Supplementary note: side-chain changes in a three-helix minibinder against a Clp protease subunit

A phenylalanine on a target helix, bordered by leucines and isoleucines and preceded by a lysine, is the most distinctive residue of this site. The target is the ATP-dependent Clp protease proteolytic subunit from Parcubacteria group.

Target sequence: MRKKTFKLVSSDQERFIWLEGVINRQTAGEFIKQLTKLNNDGSDPIFLYVSGPGGLLDSCLDMIIAINNSKSKVLCVAHGEVASSSFVLTQAATIGFRLAIAGTKFKFHRALYKYKLAVSIKAGTSISQEDYLDRLKILTKFDGVILAMFFLKCKPNRRMEIIELQQAEEILSVKRAISLGIMDNYFDKKDFSKDRKIAKALIKQRKSS
Starting minibinder sequence: DDFDDYIDAIAYLANISDDDDDDDDDIFKLIKELIEEADDDDDDDVVKDFYELFRSLFEKYKKKSDDDIEI

Predicted starting complex, target first:
């Protein structure tokens, strides 16, 4: 079985979105705005550089749906540390274009709000054991759906290993992610003379906010 | 406790929803069928159908609680 090789379109374009940090309503809204603008400007591929610890599932889904509706192909380039819904976001890339810079680390994260929900002592209100168990059931369903998302493109005989990685919250190398089929290929940073321009553009955007 | 329940849920998910007595059985059955279809065919439509099911499930449970789900 041969791994699909990405033939990188060497782009000198400004058609990129640099997404670094927590996924929330504000960052999802800005991402969707920039994606829409790029799609209005043309249909050449868009590079999405992704790094971060994840965040809200709702915001992540909004971003994924926007990518799926994009007329331009979206090539995801993971870099740095990519965890949780940031990792999930990379799975929205055009088939074959879940790419990573060497040295990138990936981490599955257990969901989710179970472990952040206090047993309520607020103002005479408490969560019953039935309500608590219902919430755990909901989290289990979304852990399962997220695993199913990775299973869409992973090697079928490696699915149990992927489940174990989610449970253990282990850090994955790019090499291991590719061997599992949950990332597609390396992105060779040295072939892109634009890395400094991309970083400068993102820094300029952040200062104008 | 919470951690033990999570471990049991992960073990359950290794089977991908064959043991299910709740309202979402139809959704997980369709997800399983999409995974099986994806094994045979790299088709963007399968992925789009999957995310539509994912969104439907999320919207169902978003109405039941004000709490956000983080990943």
């Amino acid at each position: 079985m041969r791994k699909k090789t990405f033939k990188l379109v060497s782009s000198d374009q400004e058609r990129f979105i640099w997404l670094e940090g927590v996924i929330n309503r504000q960052t999802a809204g800005e991402f969707i705005k920039q994606l829409t603008k790029l799609n209005n400007d043309g249909s050449d591929p868009i590079f999405l550089y992704v790094s971060g610890p994840g965040g809200l599932l709702d915001s992540c889904l909004d971003m994924i749906i926007a990518i799926n509706n994009s007329k331009s192909k979206v090539l995801c380039v993971a870099h740095g540390e990519v965890a949780s819904s940031s990792f999930v976001l990379t799975q929205a890339a055009t088939i074959g274009f879940r790419l990573a810079i060497a040295g990138t680390k990936f981490k599955f994260h257990r969901a989710l709000y179970k472990y952040k929900l206090a047993v309520s002592i607020k103002a005479g209100t408490s969560i019953s054991q039935e309500d608590y168990l219902d919430r755990l059931k909901i989290l289990t369903k979304f852990d399962g759906v997220i695993l199913a998302m990775f299973f869409l493109k992973c090697k079928p005989n490696r699915r149990m290993e992927i489940i174990e990685l989610q449970q253990a919250e282990e850090i994955l190398s790019v090499k291991r992610a590719i061997s599992l089929g949950i990332m597609d290929n390396y992105f060779d940073k040295k072939d892109f003379s634009k890395d400094r321009k991309i970083a400068k553009a993102l820094i300029k955007q952040r200062k104008s906010s | 406790d919470d951690f033990d329940d999570y471990i049991d849920a992960i073990a359950y998910l290794a089977n991908i929803s064959d043991d299910d007595d709740d309202d979402d059985d139809d959704i997980f059955k369709l997800i399983k069928e999409l995974i099986e279809e994806a094994d045979d065919d790299d088709d963007d439509d399968v992925v789009k159908d999957f995310y539509e099911l994912f969104r439907s499930l999320f919207e169902k449970y978003k109405k039941k609680s004000d709490d956000d789900i983080e990943i």

The phenylalanine is the target's Phe142. In the starting model, Phe54, Leu57, Phe58 and Tyr61 of binder helix 3 and Ile69 of the C-terminal tail all touch it. Helix 2 covers Val145 and Ala148 further along, and acidic binder residues face Lys141 and Arg159. Every structure and every binding effect described here is computed, not measured. Each variant is compared with the parent sequence, the best design at that point.

1. The variant p.Leu34Tyr, p.Phe50Val, p.Ile69Val ranks far worse than the parent sequence, which is kept. Leu34 (helix 2) lies at the edge of the target's Leu152, Phe50 (helix 3) covers Val145, Ala148, Met149 and Leu152, and Ile69 (tail) meets Leu57, Tyr113 and Phe142. The variant's pose is too uncertain to read new contacts. One possible reason is that valine is too small to replace Phe50 over that broad nonpolar surface.

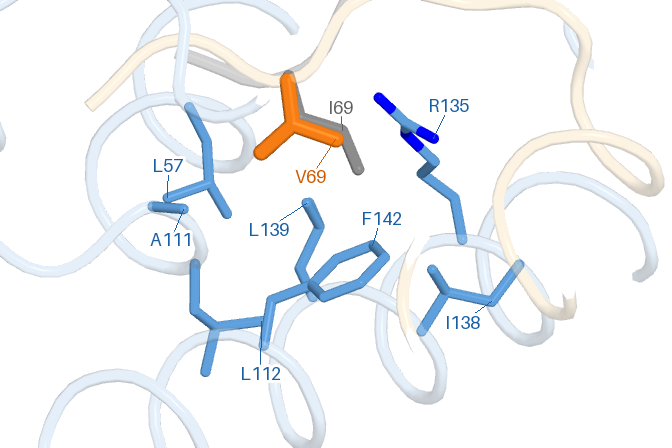
Close-up of p.Ile69Val, old side chain gray and new one orange, near target residues Leu57, Leu139 and Phe142 in blue. The close-ups each come from a single predicted structure, whose polar contacts are dashed; some don't hold up in repeat predictions, and the text doesn't count them.

2. With p.Ile35Met, p.Phe50Ile and p.Tyr51His, predicted affinity falls sharply, and the parent sequence stands. Ile35 (helix 2) touches the target's Ala148 and Phe151; on helix 3, Phe50 keeps the contacts described above and Tyr51 lies against Ile64, Asn68 and Met149. The model does not settle on a placement for the new side chains. Histidine may be too polar beside Ile64 and Met149, though the three changes cannot be separated.

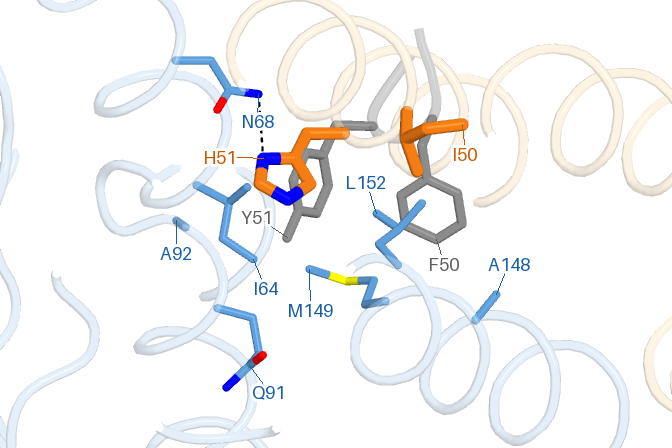
Close-up of p.Tyr51His and p.Phe50Ile with target residues Ile64, Asn68, Ala148 and Met149.

3. The variant p.Ala38Met, p.Leu57Glu, p.Phe58His is much less likely to bind, by the model, so nothing is carried forward. Ala38 (helix 2) meets the target's Leu152. On helix 3, Leu57 touches Phe142, and Phe58 reaches Leu57, Asp58, Leu61 and Phe142. No reliable pose shows what replaces these contacts. A plausible cost is the charge that glutamate brings to a nonpolar contact with Phe142.

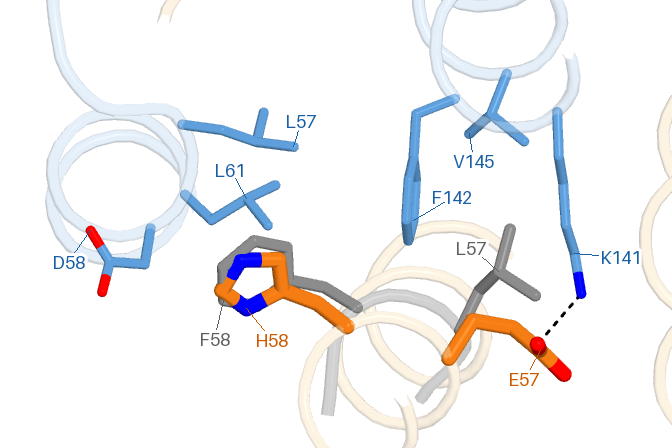
Close-up of p.Phe58His and p.Leu57Glu with target residues Leu57, Asp58, Leu61 and Phe142.

4. Changing p.Tyr6Trp, p.Leu57Val and p.Tyr61Ile together ranks worse, and the parent sequence remains. On helix 1, Trp6 leaves the target's Arg110 for Phe151 and Arg159. On helix 3, Val57 loses Phe142 and only grazes Val145, while Ile61 keeps Lys141 and Phe142 but gives up Ile138 and the hydrogen bond to Lys141. That lost bond, which isoleucine cannot form, may outweigh the new tryptophan contacts.

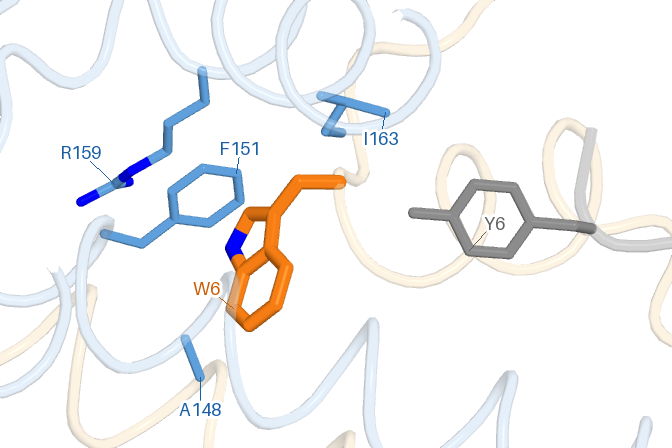
Close-up of p.Tyr6Trp, the old binder laid onto the new pose, with target residues Phe151 and Arg159.

5. For p.Phe3Tyr, p.Leu34Ala and p.Glu70Asp, computed binding goes down by a wide margin; the changes are dropped. Tyr3 (helix 1) gains the target's Pro156, Ala34 (helix 2) loses its slight contact with Leu152, and Asp70 (tail) keeps Gly55 and Leu56 while adding a salt bridge to Lys114. Elsewhere, Phe28 and Phe50 both lose Val145. The smaller Ala34 may leave helix 2 less well seated, but the local contacts do not explain so large a fall.

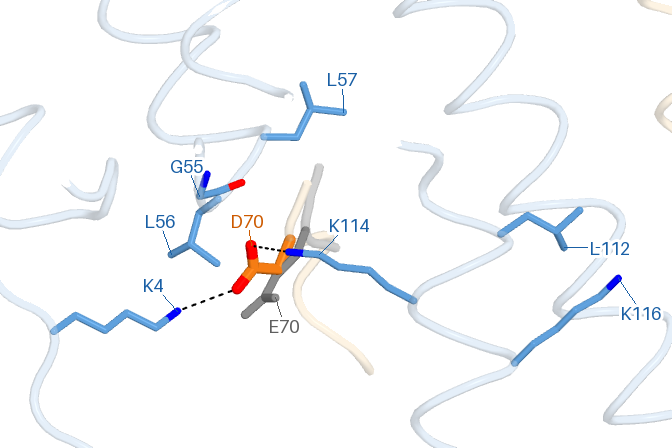
Close-up of p.Glu70Asp with target residues Gly55, Leu56 and Lys114.

6. The variant p.Asp39Tyr, p.Phe50Pro, p.Phe58Ile is predicted to bind much worse, leaving the parent sequence unchanged. Asp39 (helix 2) forms a salt bridge with the target's Arg159; Phe50 and Phe58 (helix 3) cover the nonpolar surfaces already described. The replacement contacts cannot be read with confidence. Proline disrupts helices, so p.Phe50Pro may disturb helix 3 as well as removing an aromatic ring.

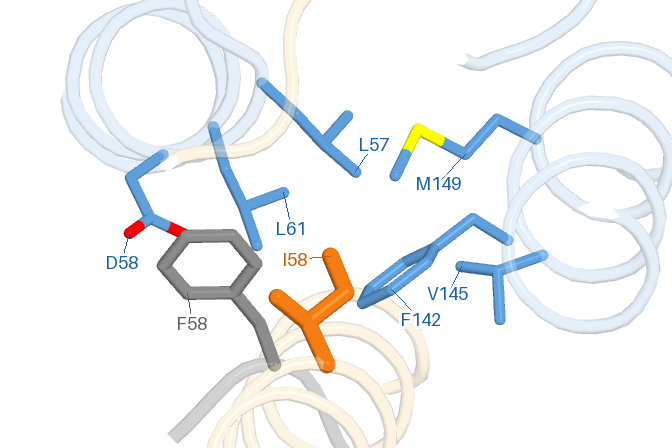
Close-up of p.Phe58Ile with target residues Leu57, Asp58, Leu61 and Phe142.

7. Combining p.Phe28Trp, p.Ile35Val and p.Phe58Pro gives a variant that ranks far worse, and the parent sequence is retained. On helix 2, Phe28 lies against the target's Lys141 and Val145, and Ile35 against Ala148 and Phe151; Phe58 is on helix 3. Again the pose is uncertain. A proline within helix 3 is a likely burden, although the larger Trp28 and smaller Val35 could also contribute.

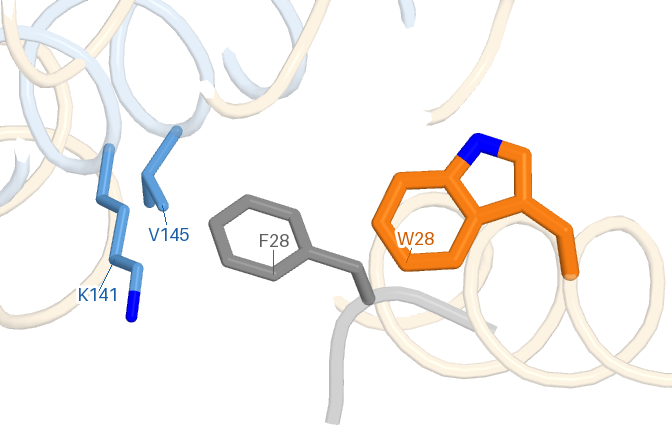
Close-up of p.Phe28Trp, the variant laid onto the earlier design's pose, with target residues Lys141 and Val145.

8. The variant p.Tyr6Asn, p.Tyr51Leu, p.Phe58Ile ranks far better, and all three changes enter the parent sequence. Asn6 (helix 1) exchanges the target's Arg110 for Pro156 and a hydrogen bond to Arg159. On helix 3, Leu51 keeps Ile64 and Asn68 and swaps Met149 for Ile65, while Ile58 retains all four contacts of Phe58. Aliphatic side chains seem to suit this nonpolar stretch of helix 3, but the individual contributions are not isolated.

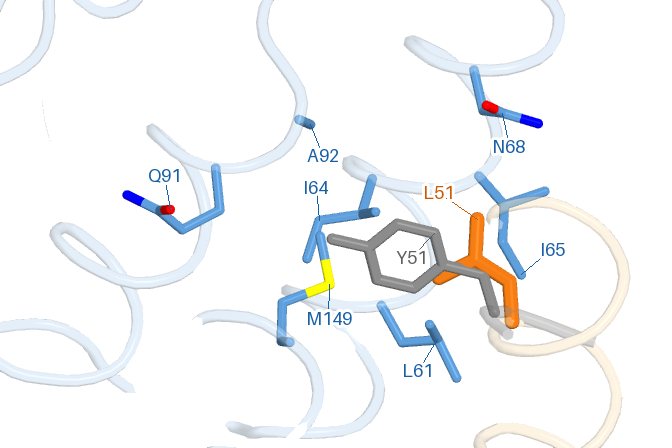
Close-up of p.Tyr51Leu with target residues Ile64, Ile65, Asn68 and Met149.

9. With p.Tyr12His, p.Lys62Phe and p.Glu70Asp, the model puts binding as less likely, so the parent sequence holds. His12 (helix 1) loses the target's Leu147 and a hydrogen bond to Gln167. Phe62 (helix 3) gains Ile138 and Phe142 but loses Lys62's salt bridge with Asp58. Asp70 (tail) gains a salt bridge to Lys114 but loses Gly55 and a backbone pairing with Leu112. Removing the positive charge opposite Asp58 may contribute to the decline.

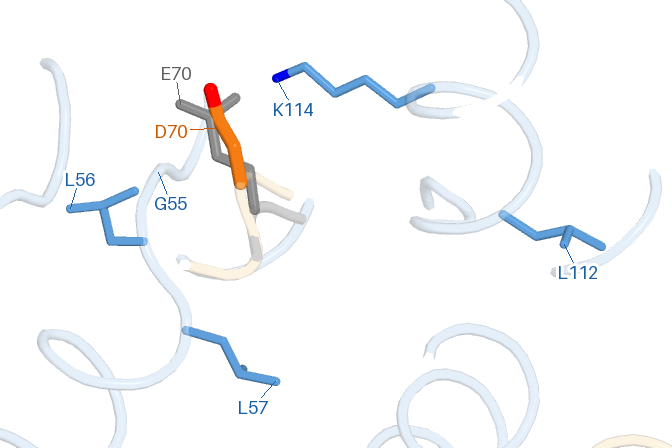
Close-up of p.Glu70Asp with target residues Gly55, Leu56, Leu112 and Lys114.

10. Predicted affinity drops strongly for p.Asp5Glu, p.Ile31Gln and p.Ile71Val, none of which is kept. Glu5 (helix 1) loses the target's Met160. Gln31 (helix 2) touches Ala148 and its side chain hydrogen-bonds to the backbone of Gly144. Val71 (tail) preserves the contacts of Ile71, including Leu57, Ala111 and Ile146. The polar Gln31 may be costly beside Val145 and Ala148 despite its new bond.

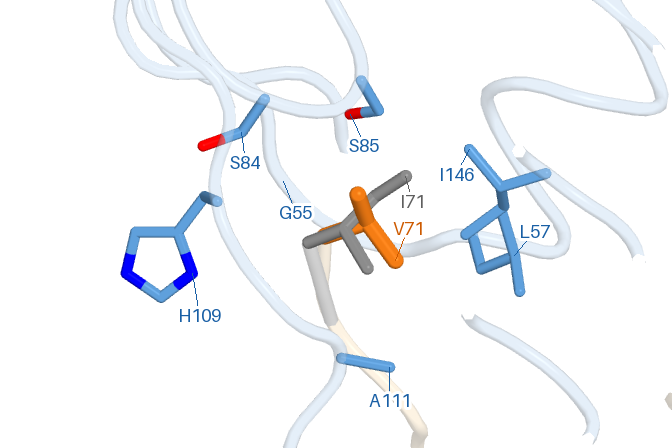
Close-up of p.Ile71Val with target residues Leu57, Ser84, Ser85, Ala111 and Ile146.

11. The variant p.Phe28Glu, p.Leu57Ile, p.Ile58Met is predicted to bind much worse, and the parent sequence persists. Glu28 (helix 2) has no steady contact, whereas Phe28 touches the target's Lys141, Gly144 and Val145. On helix 3, Ile57 retains Phe142 and Met58 loses only Leu61. The missing nonpolar contact at position 28 is the clearest likely cost.

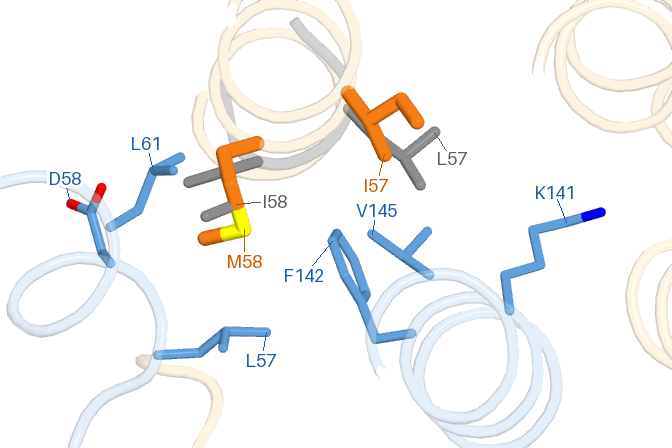
Close-up of p.Ile58Met and p.Leu57Ile with target residues Leu57, Asp58, Leu61 and Phe142.

12. Three tail changes, p.Ser65His, p.Asp68Tyr and p.Glu70Met, leave the computed ranking about the same; they are not adopted. His65 gains a hydrogen bond to the target's Asp134 and contacts Arg135 and Ile138. Tyr68 loses a salt bridge with Arg25 but also removes a negative charge near Asp58. Met70 keeps its neighbors and adds a side-chain contact with Leu112. These gains and losses may roughly cancel.

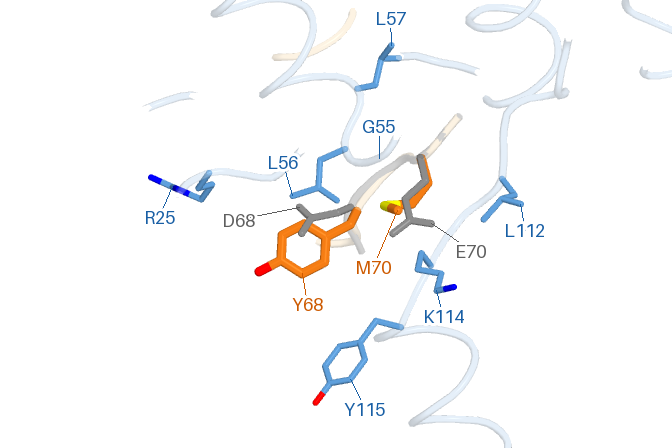
Close-up of p.Glu70Met and p.Asp68Tyr with target residues Arg25, Leu56, Leu112 and Lys114.

13. The variant p.Ile16Val, p.Asp67Asn, p.Ile69His falls far down the ranking, and the parent sequence is unchanged. Ile16, in the loop after helix 1, touches the target's Thr140. In the tail, Asp67 forms a salt bridge with Arg135 and a side-chain hydrogen bond to the backbone of Leu117, while Ile69 meets Leu57, Tyr113, Leu139 and Phe142. The variant's contacts are unresolved. Neutral asparagine cannot maintain the charge pairing with Arg135, a plausible part of the loss.

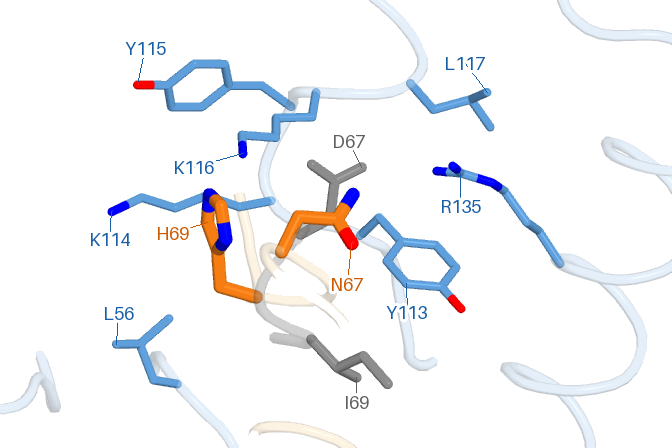
Close-up of p.Ile69His and p.Asp67Asn, the variant laid onto the earlier design's pose, with target residues Tyr113, Lys116, Leu117 and Arg135.

14. Computed binding goes down greatly with p.Asp20Glu, p.Leu34Ala and p.Ile69Leu, so the parent sequence stays. Glu20, in the loop before helix 2, loses Asp20's salt bridge with the target's Lys141. Ala34 (helix 2) still has a slight contact with Leu152, and Leu69 (tail) loses Tyr113 but keeps Leu57, Leu139 and Phe142. Losing the charge pairing at Lys141 may matter, yet the contacts do not account for the size of the drop.

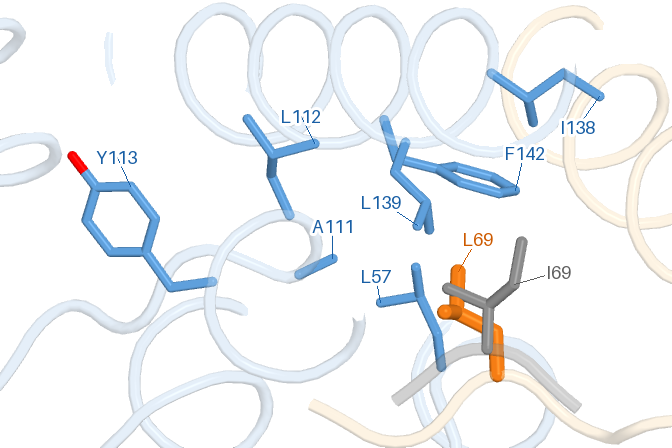
Close-up of p.Ile69Leu with target residues Leu57, Tyr113, Leu139 and Phe142.

15. The variant p.Asp42Phe, p.Asp67Glu, p.Ile71Val ranks better, and its three changes join the parent sequence. Phe42, between helices 2 and 3, gains the target's Ile95 and Lys153 where Asp42 has no steady contact. Glu67 (tail) retains Tyr113 and the Arg135 salt bridge but loses Lys116 and the bond to Leu117. Val71 preserves Ile71's contacts. The added nonpolar contact from Phe42 is a plausible contributor.

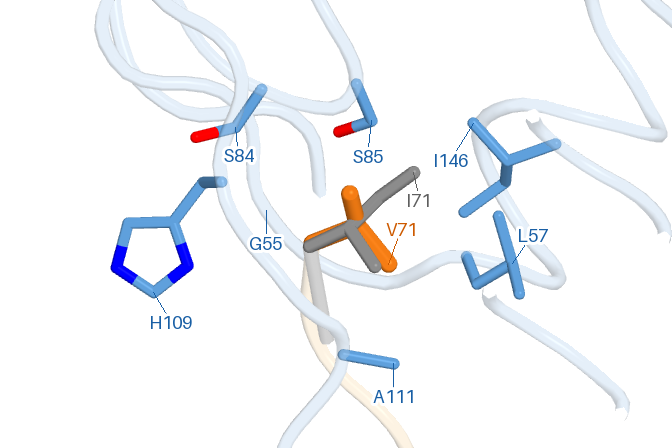
Close-up of p.Ile71Val with target residues Leu57, Ser84, Ser85, Ala111 and Ile146.

16. Bringing together p.Ile16Ser, p.Asp20Ser and p.Ile35Leu makes binding much less likely, by the model, and the parent sequence is kept. In the first loop, Ser16 only grazes the target's Thr140 and Lys141, and Ser20 loses its slight contact with Lys137 and Lys141. Leu35 (helix 2) trades Ala148 for Arg159 while keeping Phe151. Elsewhere, Asp39 loses its salt bridge with Arg159. The smaller, polar Ser16 may anchor the loop less well.

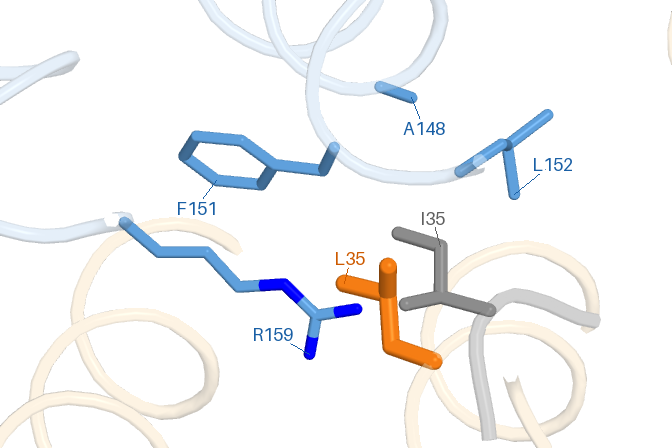
Close-up of p.Ile35Leu with target residues Ala148, Phe151 and Arg159.

17. The variant p.Lys48Glu, p.Tyr61His, p.Ser65His ranks far worse; none of it is carried forward. On helix 3, Glu48 loses a slight contact with the target's Asn68, and His61 keeps Ile138 and Phe142 but loses the hydrogen bond to Lys141. His65 (tail) gains Tyr113 and hydrogen bonds to Asp134 and Arg135. The lost bond to Lys141 may count against the variant, but the contacts do not explain the scale of the decline.

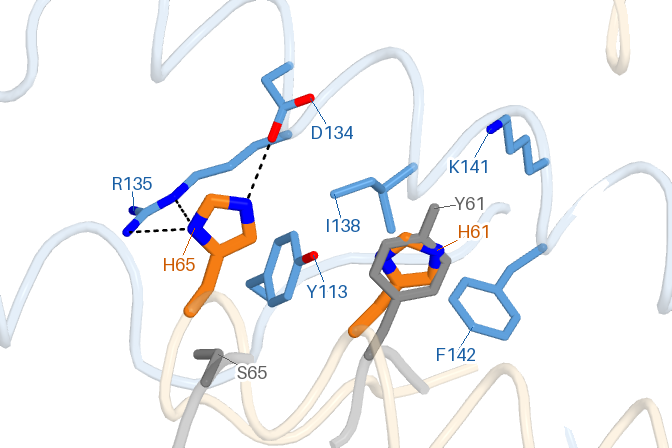
Close-up of p.Tyr61His and p.Ser65His with target residues Asp134, Arg135, Lys141 and Phe142.

18. With p.Asp8Lys, p.Ile35Leu and p.Tyr61His, the variant is predicted to bind worse, and the parent sequence remains. Lys8 (helix 1) still touches the target's Met160. Leu35 (helix 2) again exchanges Ala148 for Arg159. His61 (helix 3) gains Tyr113 but loses the hydrogen bond to Lys141. Losing that bond is again a plausible cost, shared with the other changes.

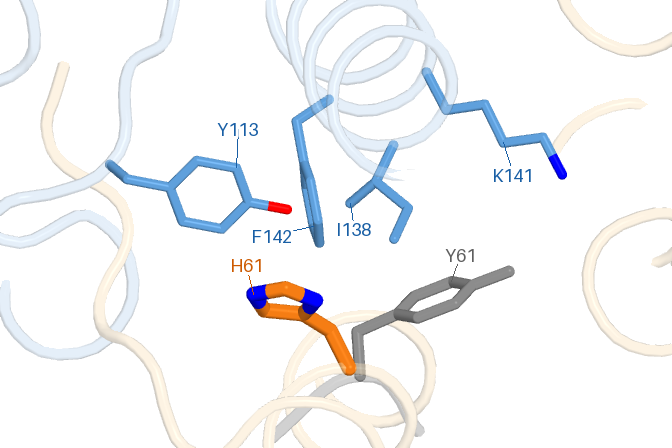
Close-up of p.Tyr61His with target residues Tyr113, Ile138, Lys141 and Phe142.

The best design by prediction is therefore the parent sequence from variant 15, carrying p.Tyr6Asn, p.Asp42Phe, p.Tyr51Leu, p.Phe58Ile, p.Asp67Glu and p.Ile71Val relative to the start.

Final minibinder sequence: DDFDDNIDAIAYLANISDDDDDDDDDIFKLIKELIEEADDDFDDDVVKDFLELFRSLIEKYKKKSDEDIEV

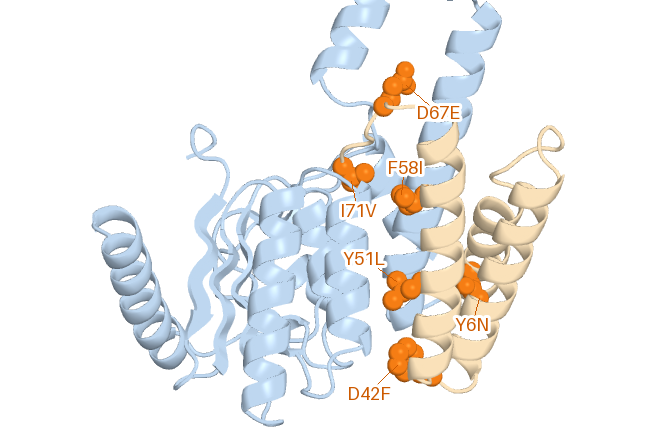
The whole final complex, target pale blue and binder pale orange, with side chains that differ from the start shown as orange spheres.

What this target wants from a binder, according to the predictions, is a nonpolar core with matched charges around it. On helix 3, they favor phenylalanine at 50, leucine at 51 and 57, and isoleucine at 58, facing the target surface from Leu57 to Leu152 that includes Phe142. Tyr61 adds both an aromatic contact and a hydrogen bond to Lys141; isoleucine and histidine there occur only in lower-ranked groups. On helix 2, Phe28 and Ile35 are the favored nonpolar contacts. Phe42 extends the interface to Ile95 and Lys153.

Around this core, Asp24 faces Lys141, Asp39 faces Arg159, Lys62 faces Asp58 and Glu67 faces Arg135. Asn6 supplies a polar contact to Arg159. In the tail, isoleucine is favored at 69, while 71 accepts isoleucine or valine. Position 70 appears tolerant of methionine, but aspartate there appears only in lower-ranked groups.

The predictions advise against proline within helix 3, polar replacements in the nonpolar core, and loss of the charge facing Arg135. Because changes were made in groups, these are preferences to test individually, not proven rules.